# A nanobody against a DUF4145 protein

We start with a nanobody that lays its three binding loops, the CDRs, across a largely hydrophobic, proline-rich surface. That surface belongs to our target, a DUF4145 domain-containing protein from Pseudomonadota. Every structure and every change in binding here is computed, and none has been checked by experiment.

The target: MATIVAGCPRCSVERMTFDIAAFHLIFVEHRWQHHYEAYSICRKCNSGTIFAIKNKADRRTEDVNENISRISYDITELFDMKGYVSLKNVGCVKPPEFLPPPIRSAFDEGAKCISAGCWNAAATMFRMALDLATRPLLPPEGTTGINRRTRRDLGMRLPWLFDHGKLPEALRELSAAIHQDGNDGAHQGTLTKADALDLLDFTEALLTRLFTEPERLRLAAERRATRRAAE

The starting nanobody: QVQLQESGGGLVQPGGSLRLSCAASGRIYSFYVMSWFRQAPGKEREFVATALSVLGYTFYADSVQGRFTVSRDNAKNTVYLQMNSLKPEDTAVYYCAIELLTDSGEWKDYWGQGTQVTVSS

This is the structural model for those sequences.
Amino acid sequence: MATIVAGCPRCSVERMTFDIAAFHLIFVEHRWQHHYEAYSICRKCNSGTIFAIKNKADRRTEDVNENISRISYDITELFDMKGYVSLKNVGCVKPPEFLPPPIRSAFDEGAKCISAGCWNAAATMFRMALDLATRPLLPPEGTTGINRRTRRDLGMRLPWLFDHGKLPEALRELSAAIHQDGNDGAHQGTLTKADALDLLDFTEALLTRLFTEPERLRLAAERRATRRAAE
Amino acid sequence: QVQLQESGGGLVQPGGSLRLSCAASGRIYSFYVMSWFRQAPGKEREFVATALSVLGYTFYADSVQGRFTVSRDNAKNTVYLQMNSLKPEDTAVYYCAIELLTDSGEWKDYWGQGTQVTVSS
């Protein structure tokens, strides 16, 4: 078997020899740089890891790929290490920009749950992000025309906010994702992938409108003001 | 710690105008609500107006809708309450309050000391 030397992400041993059990070309960049994934077995802990690697600038690796089953030497010098494939790097939706830290944290956890197929857990985290983001859109406690249940219950809060012009009307239809979750969802463990993705879409759109867009506009105005002062 | 300082209160005739200011100092996060409350002698404190730090969101009590306008200057962390067409029933101590989301995910409330508004001939 061909071998590669790398830090083992499973047992944490540095400079460990791995046996390459499978080697796969993913794509070619700039007509010369070949990107591979290598399923590799740690000689210490016997766990498998998929390394992402690319050939070094003056090294050709086509023969390695074609002859991988016949190679029994270390191929580490031919490649730059890009890293390894992990669940936290696969298919994670990135949060909208400029979120307050606790809202960003809830969104990031929800996105990780989506990537892991944990639909109910994702919904819980997105509902937490939405709760933190929408609570200050409510009038102060004691205000006439809104009851305690509407303040507390996201499924009643959102319709109230839309009806009072506090949220963009274009998002109202997407907010149905909350209603589905609140009526039959996380408590019974029945949410589907589609349900969780609908909630993700609504959460992303709402947070973008509340945080990302206003901050981008503010920054653009600052750049114009700075340019004008320099004139 | 956030500290709030109200100013701009005073004596005014019915139909007159007055502008209150509330300046915040200390650690101010990017996501907060600033509100005005008032309390007349012998009455409970009541909501007057609110301004969210983003989106230009405002909300007014029915009793002041159309007469009072809240605005903010984010560069100075200051909120203003423009009070027009003042009535004797607007006589109260006016309080500024801020509710903000901390980095730890907690909502914290802070209150100013209040400023007196008196509407009489």

Numbering runs sequentially along each chain, without an antibody scheme. In CDR1, the binder's F31 sits among target P100, A133, P136 and F211. CDR2 stretches from target P139 and K166 to L210 and P214. In CDR3, binder L101 meets target P102, I103 and L132, while binder E99 forms a salt bridge with target R135. Each trial changes the best nanobody so far, which we call the reference.

## CDR1 and the helix around target A133

Trial 1 combines F to L at position 31, V to A at 33 and G to Y at 105. Alongside F31, binder V33 touches target P136, and binder G105 grazes target P102 and L132. The set is predicted to be very harmful. No reliable bound structure emerges, and we cannot single out one substitution.

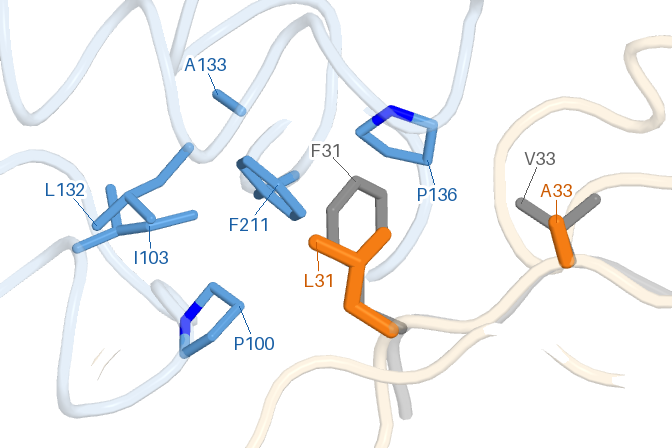
F to L at 31 and V to A at 33 near target A133, P136 and F211, with old side chains gray, new ones orange and target residues blue. Here and below, any dashes link polar atoms that lie close in one sampled model; some don't hold up in repeat predictions, and the text doesn't count them.

Trial 2 takes the same ring, lying against target A133 and its neighbors, from F to Y at position 31. This is predicted to be helpful, and Y31 enters the reference. The packing survives, and a hydrogen bond forms to the backbone of target A133. The added hydroxyl probably anchors a ring that already fits.

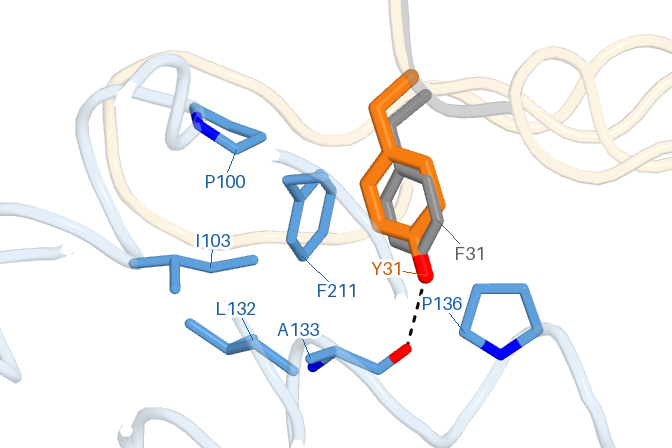
F to Y at 31 among target P100, A133, P136 and F211.

## Along CDR3

Trial 3 is L to Q at position 101, where leucine rests on target P102 and I103. The prediction is that this is very harmful. The binder has no dependable placement, plausibly because a polar amide suits this greasy patch poorly.

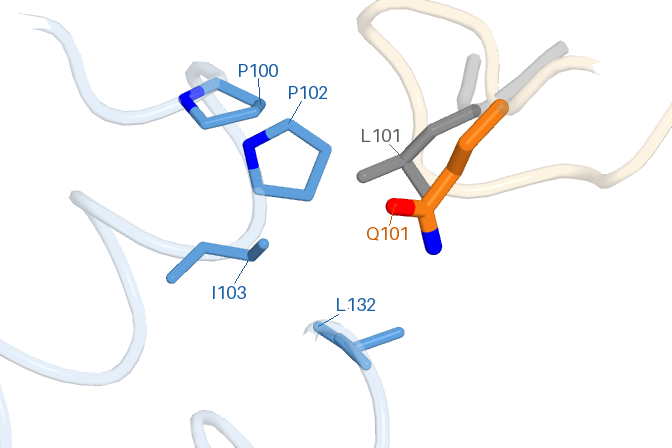
L to Q at 101 beside target P102, I103 and L132.

In trial 4 we have D to L at position 109, which has no lasting contact with the target. The swap is predicted to be harmless, and the reference stays. Leucine finds no partner either, so this side chain seems to lie outside the interface.

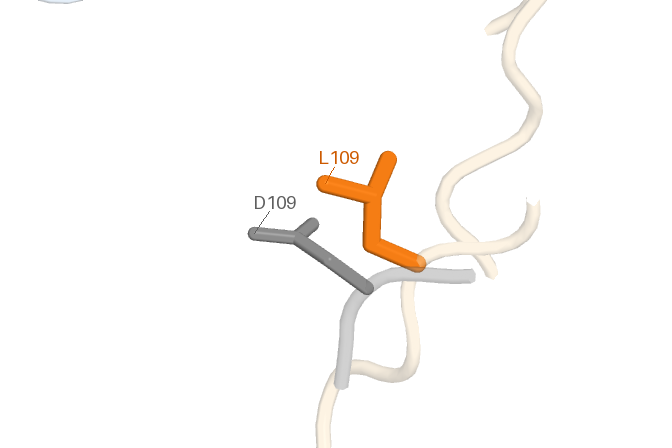
D to L at 109, with no target residue near enough to draw.

## CDR2 and the surrounding contacts

Trial 5 changes L to F at position 55, next to target L210. It is predicted to be neutral and is not kept. The ring reaches target P168, R209 and L210, and CDR1 gains contacts, but binder F59 loses target P139. New contacts need not add up to a better design.

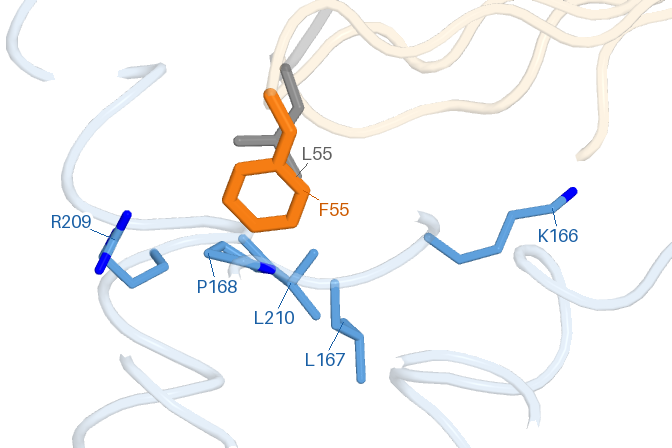
L to F at 55 near target P168, R209 and L210, with the old binder laid onto the new pose.

Trial 6 pairs L to I at position 52, on target P136, with L to A at 101, on target P102 and I103. Together they are predicted to be severely harmful, leaving no trustworthy model of the complex. Alanine may be too short for its patch, though the substitution at 52 could share the blame.

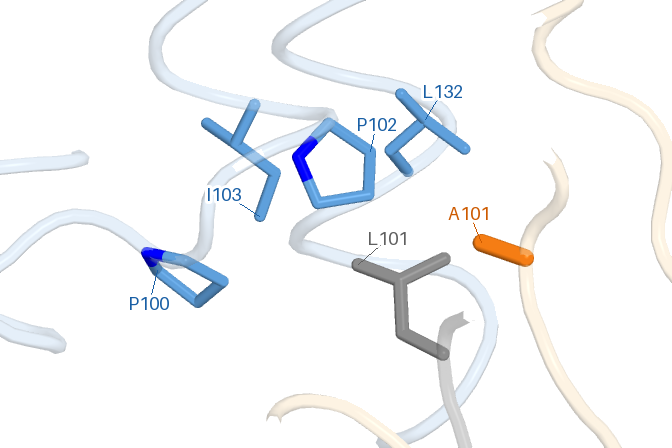
L to A at 101 beside target P102, I103 and L132.

What about F to I at position 59, whose ring touches target P139 and K166? Trial 7 is predicted to be harmless, with no gain to carry forward. Isoleucine holds only target P139, suggesting that this residue's contact with K166 is dispensable.

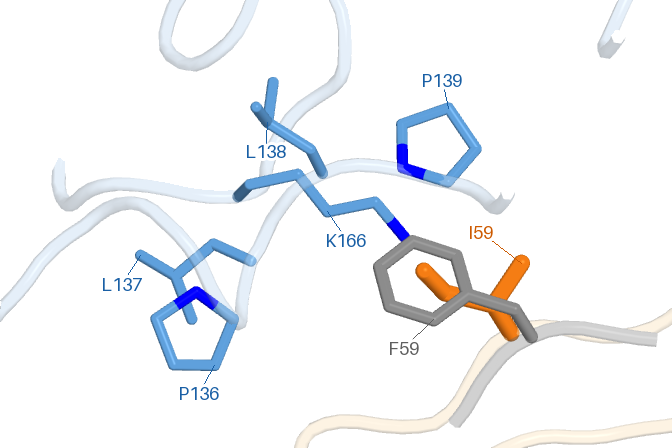
F to I at 59 near target P139 and K166.

Trial 8 makes Y to S at position 29, which touches target P101, and E to Y at 99, whose salt bridge is not steady in this reference. The predicted effect is neutral, so neither stays. Serine lets go of the target while the new tyrosine leans on target R135. Perhaps these cancel, or perhaps neither matters much.

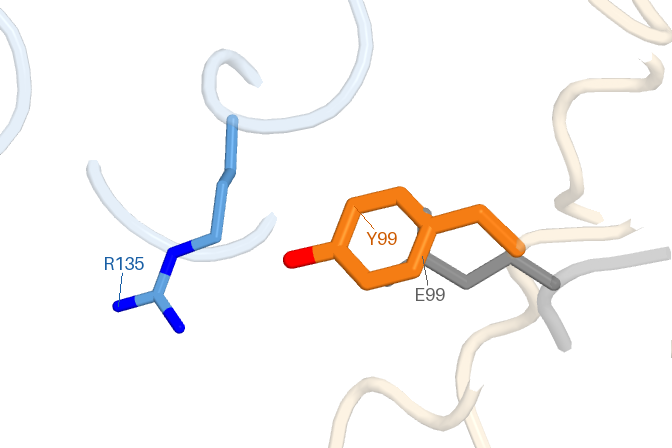
E to Y at 99 beside target R135.

Trial 9 is V to F at position 54, where valine just brushes target L210 and P214. This one is predicted to be harmful. Yet the ring settles against target L210, F211 and P214, so the contacts do not explain the loss.

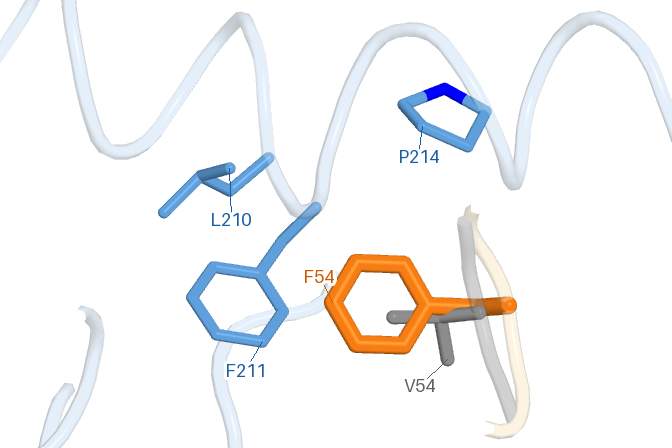
V to F at 54 near target L210, F211 and P214.

## Where CDR1 and CDR3 meet target P100

Trial 10 changes L to I at position 101, again over target P102 and I103. It is predicted to be helpful and becomes the reference. Isoleucine touches target P100 and I103. Binder Y29 also gains target P100, and binder S30 meets target P214 and hydrogen-bonds to target E215. Moving the side chain's branch may let CDR1 seat differently.

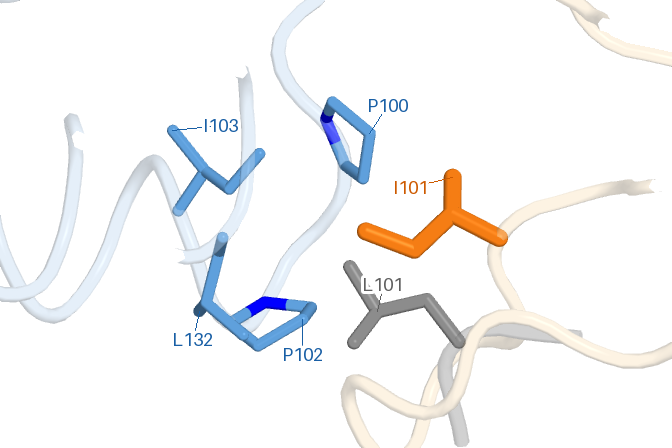
L to I at 101 among target P100, P102 and I103.

Trial 11 brings L to M at position 52, now against target L137, and I to M at 101, against target P100 and I103. The pair is predicted to be harmful. Those contacts persist, and binder M101 even adds target L132. Flexible methionines may cost more to hold still, but we cannot separate the two.

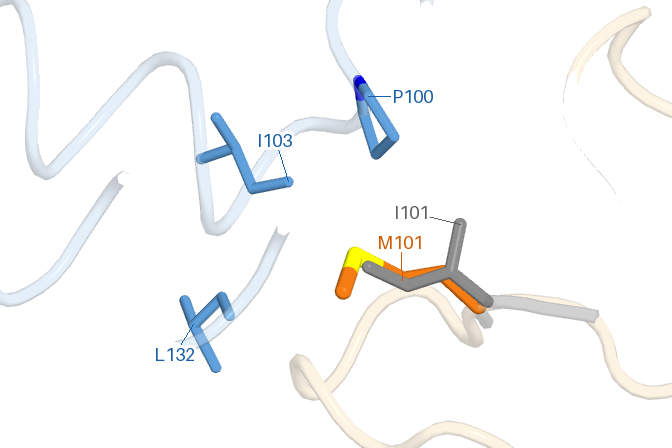
I to M at 101 near target P100, I103 and L132.

Trial 12 is Y to F at position 31. Here tyrosine bonds to the target's A133 backbone and touches its P136, L137, L210 and F211. Removing the hydroxyl is predicted to be very harmful, and no convincing complex remains. The starting design docked with F31, so this reference may depend more heavily on the hydrogen bond.

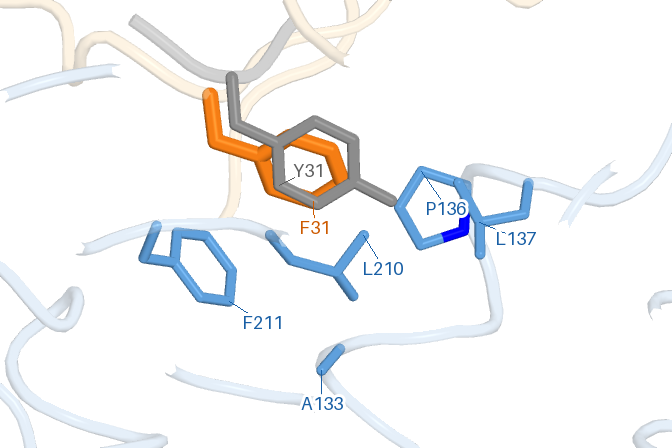
Y to F at 31 near target A133, P136 and F211.

Trial 13 combines L to Q at position 100, which has no steady target partner, with I to L at 101, on target P100 and I103. The combination is predicted to be helpful, and both are kept. The binder shifts: its L101 covers target P102, I103 and L132, its Y31 gains packing on target P100, I103 and A133, and its Y29 and S30 lose the contacts from trial 10. Notice that only binder Q100 distinguishes this design from that of trial 2. It has no steady contact itself, so its benefit is presumably indirect, perhaps through loop shape.

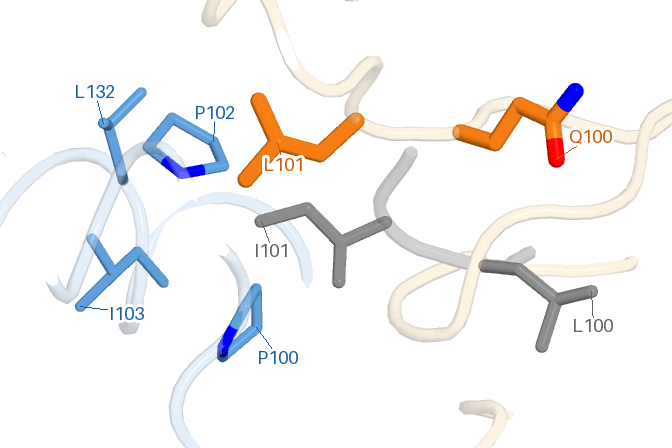
I to L at 101 and L to Q at 100, with target P100, P102, I103 and L132.

Trial 14 makes Y to L at position 31, replacing the ring that spans target P100, I103, A133, P136 and F211. The substitution is predicted to be harmful. Leucine loses target I103 and A133, including the hydrogen bond, so hydrophobicity alone appears insufficient.

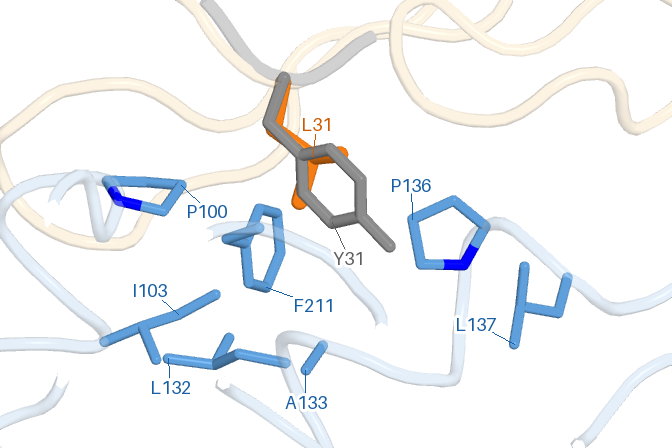
Y to L at 31 among target P100, I103, A133, P136 and F211.

## The flanks at target F211 and R135

Trial 15 makes V to I at position 54, L to G at 55 and W to F at 107. The valine skims target L210, the leucine rests on target L210 and P214, and the tryptophan covers target R135 and P136. The trio is predicted to be helpful and becomes the reference. Binder I54 meets target F211, binder G55 only grazes target P214, and binder F107 adds target L132 to the old ring's contacts. Binder Y57 loses a hydrogen bond to the target's K166 backbone. The flanks may fit better overall, but no single substitution can take the credit.

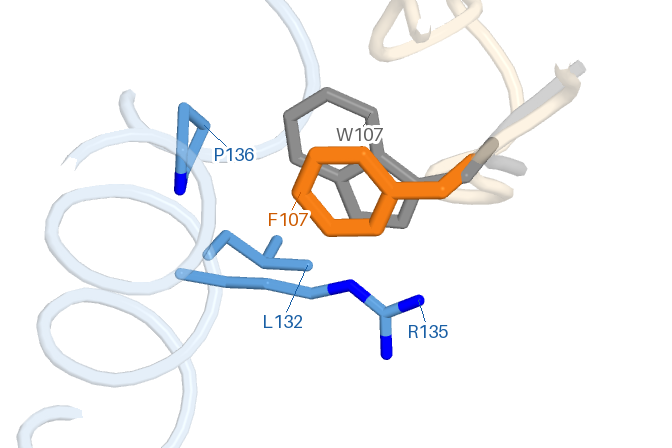
W to F at 107 beside target L132, R135 and P136.

## What the target wants

That design is our overall best, predicted to be far better than the start. It carries Y31, I54, G55, Q100 and F107, and its interface is modelled with confidence.

Its sequence: QVQLQESGGGLVQPGGSLRLSCAASGRIYSYYVMSWFRQAPGKEREFVATALSIGGYTFYADSVQGRFTVSRDNAKNTVYLQMNSLKPEDTAVYYCAIEQLTDSGEFKDYWGQGTQVTVSS

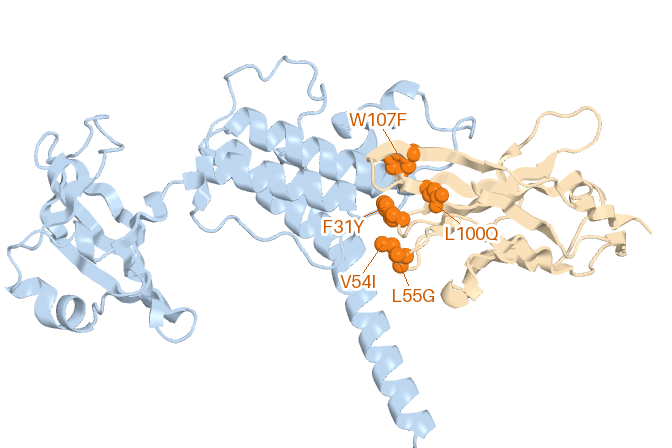
The final complex, with the target pale blue, the binder pale orange and side chains that differ from the start as orange spheres.

The predictions favor two anchors on the binder. Position 31 wants tyrosine, with its ring among the target's prolines and its hydroxyl on the backbone of target A133. Position 101 wants a branched hydrophobic side chain, L or I, against target I103, and L does better with Q at binder position 100.

Around these, the favored design places I54 on target F211 and F107 along target L132 to P136, choices supported only together with G55. Binder E99 pairs with target R135, binder Y57, T58 and F59 gather around target K166, and framework F37 and F47 cover target P140. The predictions argue against F or L at binder position 31, glutamine at 101 and phenylalanine at 54, and against assuming that more contact means tighter binding.